Substitutions in a nanobody against a Bacteroidota SnoaL-like domain-containing protein

The target is a SnoaL-like domain-containing protein from Bacteroidota, or possibly one domain of it: MKKLLTAYVILFLGFTGLSAQSKNGFEKEKTEISTMLDAFNVAAAKADYNTYFNYFADESTFIGTDATEIWDKKAFMIWAKPHFDKKKTWNFTALKRNVYFSKDGKLAWFDELLDTQMKICRGSGVVEKINGSWKIRQYVLSMTVPNEVVDKVVAEKTPLEEVLIRQLKTK

The starting binder is a 113-residue nanobody (VHH): QVQLQESGGGLVQPGGSLRLSCAASGTSFGFYTAGWYRQAPGKERELVASIYSSGSTGYAESVEGRFTISRDNVKNTLYLQMNSLKPEDTAMYYCRDYLDNSWGQGTQVTVSS

Predicted starting complex, target first:
Amino acid sequence: MKKLLTAYVILFLGFTGLSAQSKNGFEKEKTEISTMLDAFNVAAAKADYNTYFNYFADESTFIGTDATEIWDKKAFMIWAKPHFDKKKTWNFTALKRNVYFSKDGKLAWFDELLDTQMKICRGSGVVEKINGSWKIRQYVLSMTVPNEVVDKVVAEKTPLEEVLIRQLKTK
Amino acid sequence: QVQLQESGGGLVQPGGSLRLSCAASGTSFGFYTAGWYRQAPGKERELVASIYSSGSTGYAESVEGRFTISRDNVKNTLYLQMNSLKPEDTAMYYCRDYLDNSWGQGTQVTVSS
């Protein structure tokens, strides 16, 4: 009787330990992702092409600020090469970042505000832990628009985007 | 869905030229960002040329200077002009429209004497 109760208590303690670790366990992963995303921005600022693109998973997508900019990793690499070769790249600094996790902690998504030459941009996307390293699966870069100037921005982009809207609707 | 159809493949001798075409149907919009890919037997599919919304182009190192990507959005057609062809250019060639995430069915290019 005593041996069965002891074994039963050990099983429960082990289970509760796993539950507590799971709730707090993503703080390490959050730090790892934030460190990777900061290093990713630094690699661009240094025009370090190989380091920058090594942060992307082999099957990944970059989505730029222009509505027509959707590229796989290879297409983004080709587009970026002359900018990196000339050291005329971008220097983004994260101002605010939020990271969220799947239940098993192997997939995460994030949003961030960036200080850029376009002023505030929003970076967002998906990262996945692949062979012990966090890799970008999708990165979406968007300019933000303060509410006070929305009408001006709409007026400026309307001639270009009405063409695209009409074309996309004719499917 | 946009449907893409490649044509212009065939058998050619080393040093020869081919022009591949990719016609888009099921849509009235042209190509904004698009690419040509190739896959040789036993190899992974690789990007060889891209054209971007700005009109700029980019090439894999193995084809730079020999291949030219272009588009005619009046005809809804993407092109790949391939010059100075080599046996290692032998592959199935596919076009891709990134905005619609559409692929063509492929056209075979064979370079041998």

The site has a central loop and strand carrying target Thr68, Trp71 and Asp72, flanked by one helix with Ala75, Ile78 and Trp79 and another with Leu164, Gln167 and Leu168. At the outset, binder Thr33 and Ser53 hydrogen-bond to target Thr68, while binder Tyr37 and Arg96 hold target Asp72. Binder Leu47 and Tyr52 cover the first helix, and binder Phe29, Tyr32 and Leu99 rest against the second.

Numbering is sequential along each chain, with no antibody scheme applied. All the structures are computed, so read every effect on binding as a prediction, not a measurement. Each mutant is built on and compared with the best design so far, which I call the parent sequence.

1. With Gly30Asn, binding to the target rises sharply, per the model. The glycine in CDR1 has no lasting contact, whereas Asn30 hydrogen-bonds through its backbone to target Gln167, and binder Tyr32 gives up its own bond to that residue. Since the new bond uses the main chain, the benefit may come from replacing a flexible glycine and settling the loop against the helix. Asn30 is carried forward.

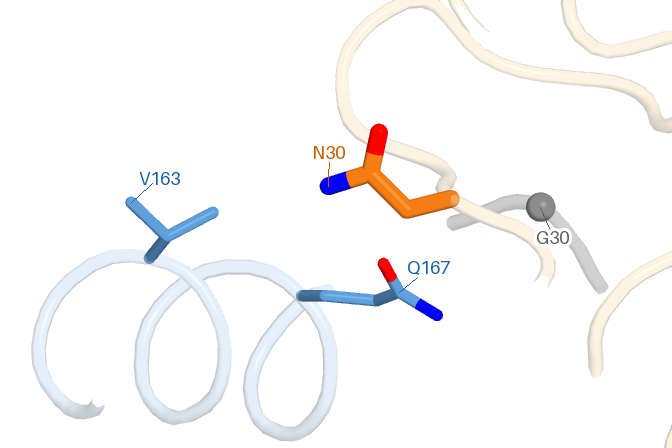
Gly30Asn beside target Val163 and Gln167, with the old side chain in gray, the new one in orange and target residues in blue. Dashes in these pictures mark polar contacts in a single prediction; the discussion ignores those that don't recur across predictions.

2. When introduced into this binder, Tyr59Phe/Arg96Gly is predicted to impair binding severely. Position 59 in CDR2 only grazes target Ile78 with either ring. In CDR3, glycine removes the Arg96 salt bridge to target Asp72. Binder Tyr37 also loses its bond to that aspartate, and binder Thr33 lets go of target Thr68 and Trp71. New contacts, including a salt bridge from binder Asp100 to target Lys171, do not compensate. The missing arginine is the likelier cause, though neither substitution is tested alone. The parent sequence stays.

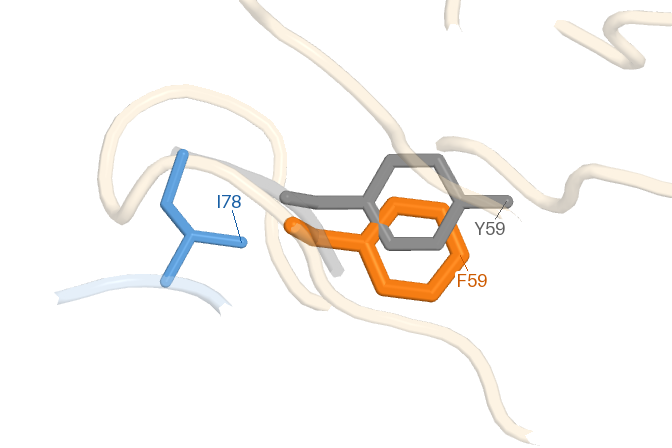
Tyr59Phe shown with target Ile78.

3. Predicted binding of the target after Gly58Lys deteriorates badly. Gly58 in CDR2 sits just within reach of target Ile78, and the mutant cannot be placed reliably on the target, so there are no new contacts to interpret. A long, charged side chain may crowd this hydrophobic part of the helix, or the binder's backbone may need glycine's freedom here. Gly58 is retained.

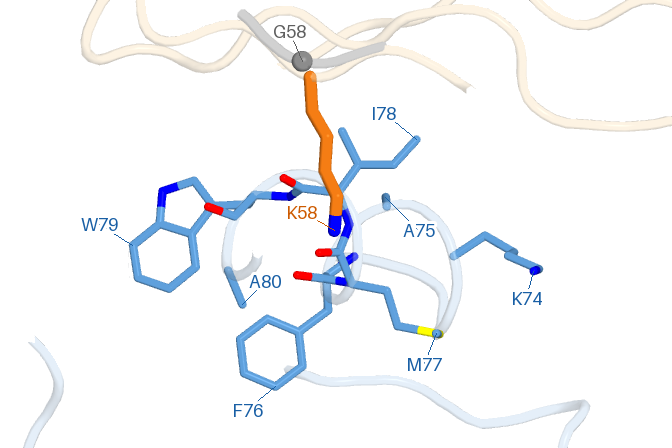
Gly58Lys laid onto the parent's pose, next to the target helix from Lys74 to Ala80.

4. What is modeled in this case is Tyr52Arg, and it appears to impair binding greatly. Tyr52 in CDR2 lies against target Trp71 and Trp79 and hydrogen-bonds to the backbone of target Ala75 and Trp79. No trustworthy arrangement of the complex emerges with arginine. Presumably a flexible cation is a poor replacement for a rigid ring that both fills an aromatic pocket and positions a hydroxyl. The mutant is dropped.

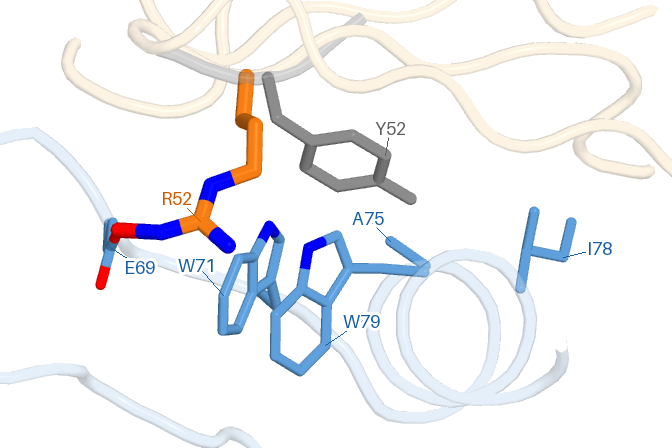
Tyr52Arg among target Glu69, Trp71, Ala75, Ile78 and Trp79.

5. Note that Ser28His/Asn30Glu is expected to weaken the complex. In CDR1, His28 leans on target Gln167, which the serine only brushes, but Glu30 loses the backbone bond that Asn30 makes there. Binder Thr33 also loses its bond to the backbone of target Thr68. The added packing seems a poor trade for these bonds, although the two substitutions cannot be separated. Neither is kept.

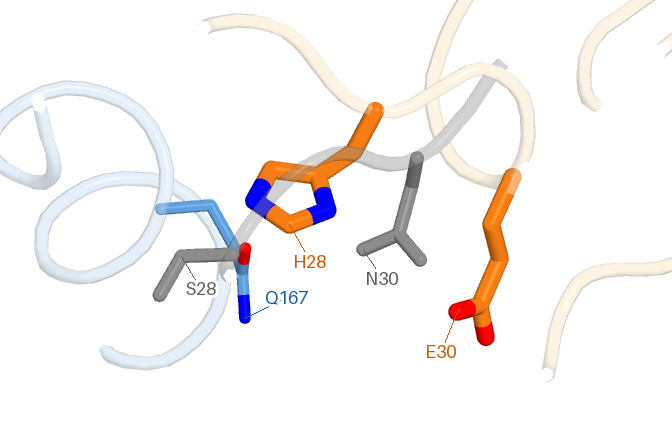
Ser28His/Asn30Glu near target Gln167, with the parent binder laid onto the mutant's pose.

6. With Ser53Thr/Asp100Tyr, modeled binding to the target rises. Thr53 in CDR2 keeps the serine's hydrogen bond to target Thr68. In CDR3, Asp100 has no stable partner, while Tyr100 lies against target Gln167 and Leu168 and bonds to the Gln167 backbone. Tyrosine suits such a mixed surface, offering a ring for the leucine and a hydroxyl for the main chain. The contacts point to position 100, but the result belongs to the pair, and both join the parent sequence.

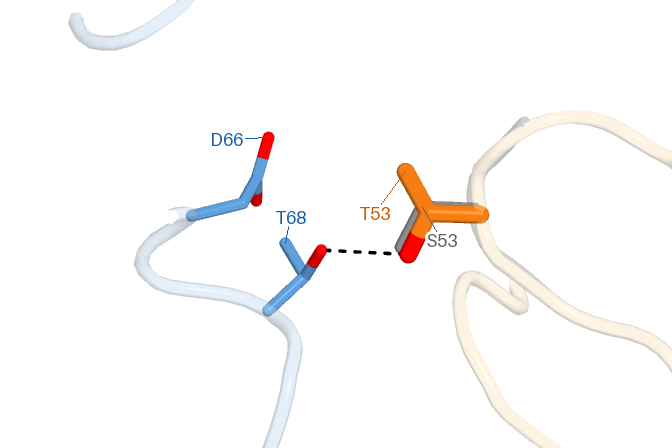
Ser53Thr beside target Asp66 and Thr68.

7. Introducing Asn30Tyr/Gly58Tyr greatly impairs predicted binding. Locally, both rings find partners: Tyr30 keeps the backbone bond to target Gln167 and reaches target Val163, and Tyr58 rests on target Ile78. In the center, however, binder Thr33 loses its hydrogen bonds to target Thr68 and Trp71, and binder Tyr37 loses its bond to target Asp72. My reading is that added bulk at the edges shifts the binder off its central contacts. The parent sequence is unchanged.

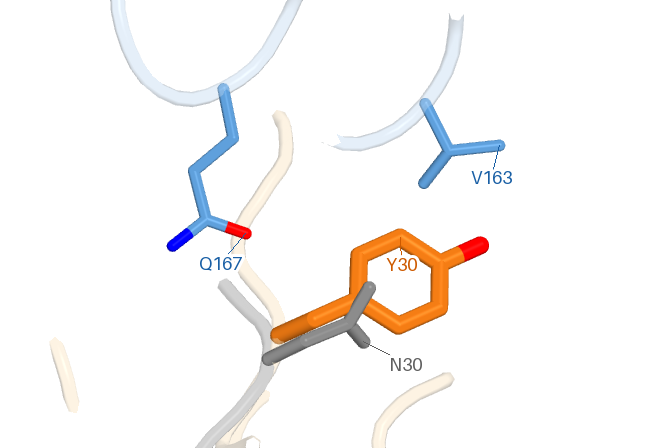
Asn30Tyr with target Val163 and Gln167.

8. Computed binding of the target after Phe29His/Ser56Gln improves. In CDR1, Phe29 by now only skims target Gln167, whereas His29 sits against target Lys171. In CDR2, Ser56 hardly reaches target Trp79, but Gln56 lies along it and hydrogen-bonds to its side chain, its backbone and target His83. Binder Tyr52 also gains packing against target Ala75. Glutamine's length plausibly delivers a polar group to partners that serine cannot reach, though its share of the gain is not isolated. Both substitutions are carried forward.

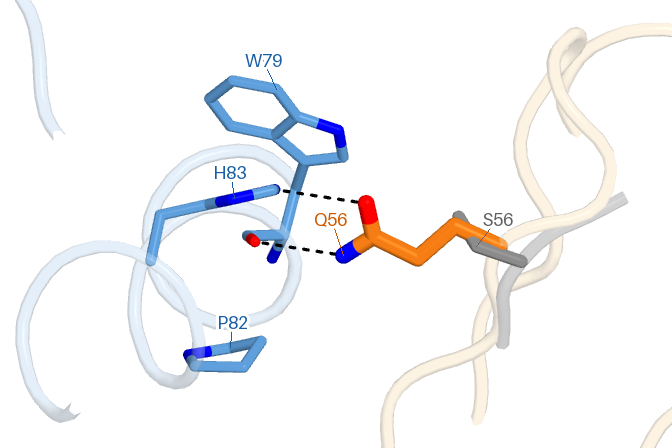
Ser56Gln alongside target Trp79, Pro82 and His83.

9. Here the modeled change is Tyr52Phe/Thr53Ser, and it appears to impair binding. Ser53 still bonds to target Thr68. Phe52 stays against target Trp71 and Trp79 and exchanges Ala75 for Ile78 as a neighbor, but without a hydroxyl it loses the bonds to the helix backbone. Binder Gln56 also stops resting on target Trp79. This suggests that the hydroxyl matters, although the return to serine may contribute. Tyr52 and Thr53 stay.

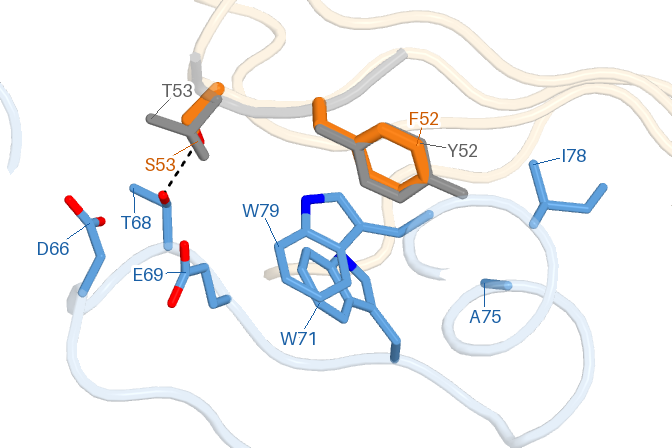
Tyr52Phe/Thr53Ser with target residues including Thr68, Trp71, Ala75, Ile78 and Trp79.

10. Tyr52Phe/Leu99Trp is expected to weaken the complex with the target. Leu99 in CDR3 contacts only target Leu168, while Trp99 spreads across target Thr68, Ile70, Leu164 and Leu168 and bonds to the backbone of target Ala67. Against that, Phe52 again lacks the bonds to the helix backbone, and binder Thr33 loses its bond to target Thr68. A broader footprint evidently does not rescue this pair, and the effect of Trp99 alone remains unknown. Neither substitution is adopted.

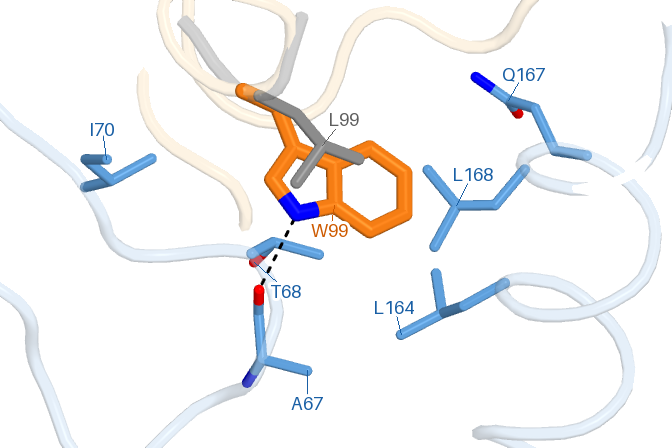
Leu99Trp amid target Ala67, Thr68, Ile70, Leu164, Gln167 and Leu168.

11. With Gly58Leu, binding drops steeply, according to the model. Leucine might seem a natural partner for target Ile78, which the glycine only just meets, yet the mutant has no dependable bound position. Since lysine and the tyrosine-containing pair also fare badly, charge alone is an unlikely explanation. Limited room or a need for glycine's backbone geometry would fit all three. The parent sequence keeps Gly58.

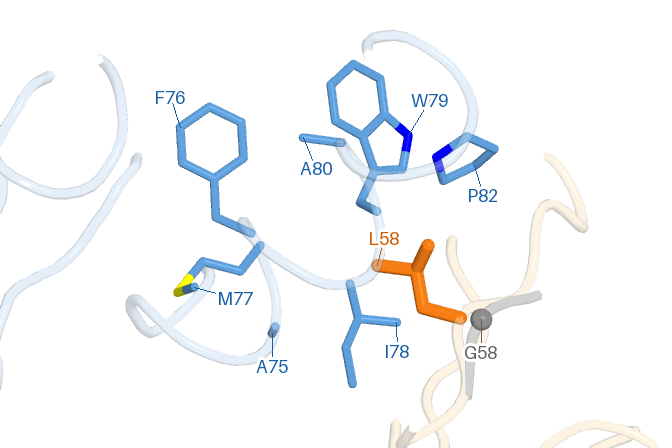
Gly58Leu laid onto the parent's pose, near target residues including Ala75, Ile78, Trp79 and Pro82.

12. When placed in this binder, Tyr52Ala is predicted to impair binding severely. Alanine still touches target Trp71 but loses both the packing and the backbone bonds at target Ala75 and Trp79. Binder Thr33 loses its bond to target Trp71, and a new contact between binder Gln56 and target His83 does not make up the difference. This single substitution ties the loss to the tyrosine, probably because a methyl group leaves its pocket largely empty. The mutant is discarded.

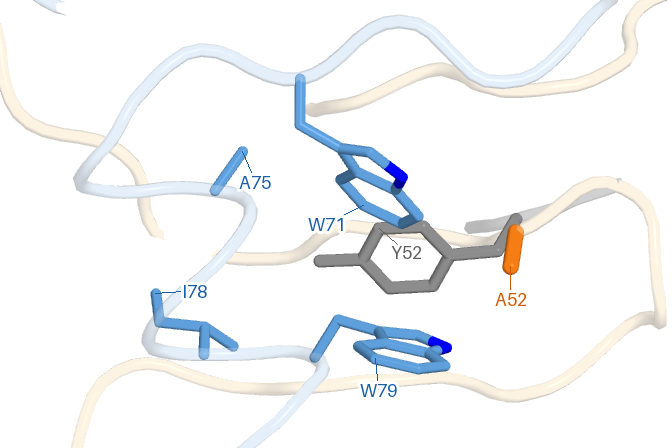
Tyr52Ala facing target Trp71, Ala75, Ile78 and Trp79.

13. Modeled binding after Tyr32Gly/Tyr52Phe deteriorates greatly. Tyr32 in CDR1 spans target Thr68 and Leu164, and glycine holds neither. Its neighbors suffer too, with Asn30 losing its bond to target Gln167 and Thr33 its bond to target Thr68. Phe52 keeps its aromatic packing without the hydrogen bonds. The drop exceeds those of the earlier Phe52 mutants, which suggests that the Tyr32 ring supports the surrounding loop. The parent sequence stands.

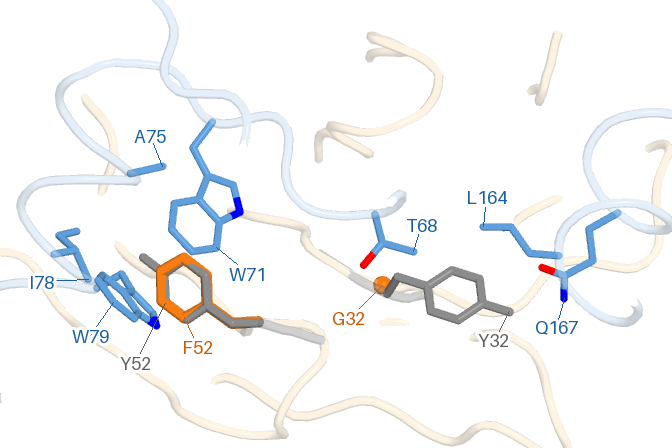
Tyr32Gly/Tyr52Phe with target residues including Thr68, Trp71, Trp79 and Leu164.

14. What is modeled next is Tyr32Ser/Tyr52Phe, which appears to impair binding heavily. Ser32 keeps contact with target Thr68 but not Leu164, and Phe52 again cannot bond to the helix backbone. Binder Thr33 loses its bond to target Thr68 and its packing against Trp71, and binder Gln56 no longer lies along target Trp79. Serine does not rescue the pair, so missing bulk at position 32 seems a better explanation than glycine's flexibility alone. This mutant is also set aside.

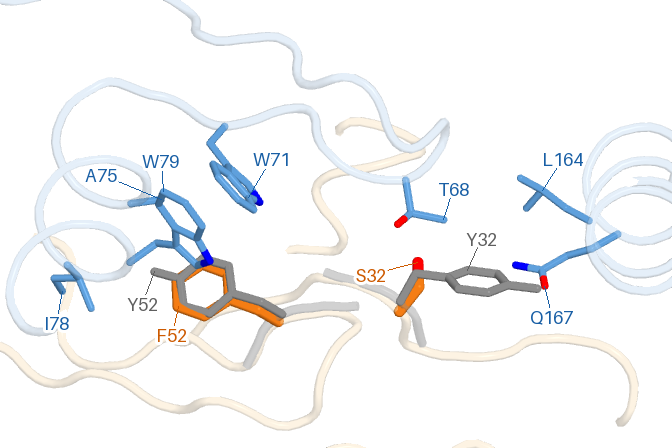
Tyr32Ser/Tyr52Phe with target residues including Thr68, Trp71, Ile78, Trp79 and Leu164.

15. Note that Tyr32Thr/Ser50Gly is expected to weaken the complex greatly. Thr32 likewise reaches target Thr68 and falls short of Leu164. In CDR2, Gly50 gives up the serine's faint contact with target Ala75, and binder Tyr52 loses its packing there. The large loss occurs with Tyr52 present, which strengthens the case for a big side chain at position 32, though Ser50Gly could share the blame. Neither is kept.

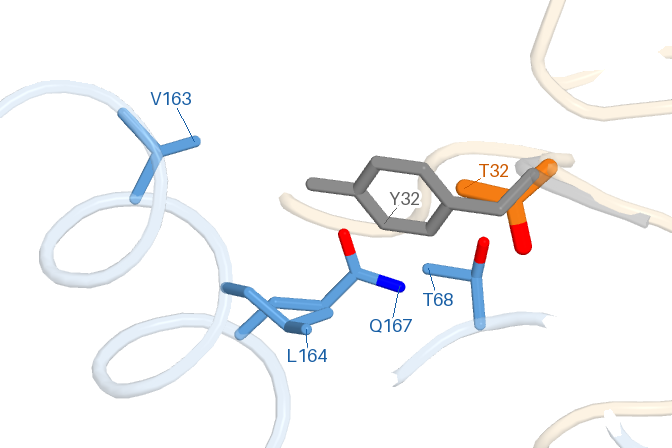
Tyr32Thr near target Thr68, Val163, Leu164 and Gln167.

16. With Tyr98His/Leu99Tyr, binding falls sharply, per the model. Tyr98 in CDR3 rests on target Trp71 and Ala75, whereas the smaller, more polar histidine makes only glancing contacts with those residues and with target Ile70 and Asp72. Tyr99 keeps the leucine's contact with target Leu168 and adds Thr68 and Ile70. Lost packing at position 98 may be responsible, but so may bulk at 99, since the Trp99 mutant also does worse than its parent. The parent sequence is retained.

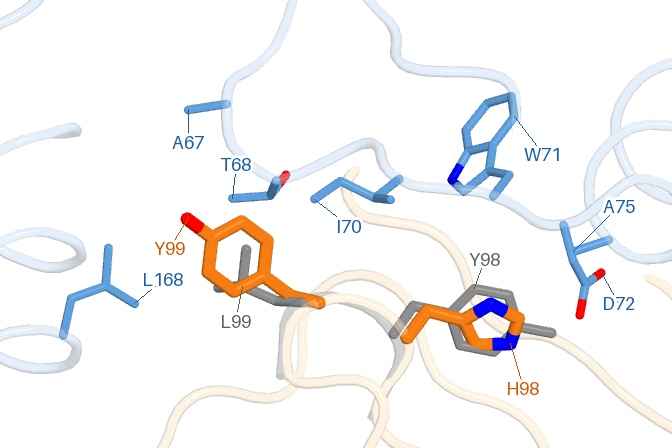
Tyr98His/Leu99Tyr with target residues including Thr68, Ile70, Trp71, Ala75 and Leu168.

The best design overall is mutant 8, which carries Phe29His/Gly30Asn/Ser53Thr/Ser56Gln/Asp100Tyr relative to the start. It is predicted to bind far better than the starting nanobody, and its interface is modeled with confidence.

Its sequence is: QVQLQESGGGLVQPGGSLRLSCAASGTSHNFYTAGWYRQAPGKERELVASIYTSGQTGYAESVEGRFTISRDNVKNTLYLQMNSLKPEDTAMYYCRDYLYNSWGQGTQVTVSS

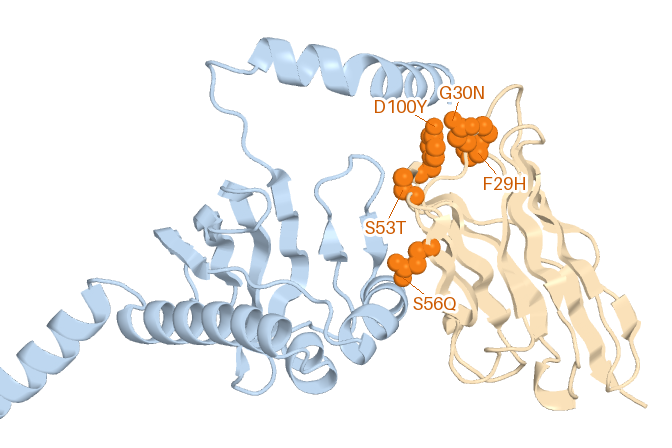
The whole final complex, with the target in pale blue, the binder in pale orange and the side chains that differ from the start as orange spheres.

For this target, the predictions favor a core of tyrosines backed by well-placed polar bonds. The clearest requirement is binder Tyr52, with its ring against target Trp71 and Trp79 and its hydroxyl at the helix backbone. Paired substitutions also argue for keeping binder Tyr32 across target Thr68 and Leu164, binder Tyr98 on target Trp71 and Ala75, and the positive charge of binder Arg96, alongside Tyr37, at target Asp72. Small hydroxyl side chains at binder positions 33 and 53 bond to target Thr68, while binder Leu47 and Leu99 supply hydrophobic contact with the helices.

Around that core, the models favor Asn30 for its backbone bond to target Gln167. As members of pairs, they also favor a long polar Gln56 at target Trp79 and His83, His29 at target Lys171, and an aromatic Tyr100 at target Gln167 and Leu168. They disfavor replacing binder Gly58 with a bulky residue, shrinking the core tyrosines, and adding contacts at the cost of the central hydrogen bonds, particularly those of binder Thr33.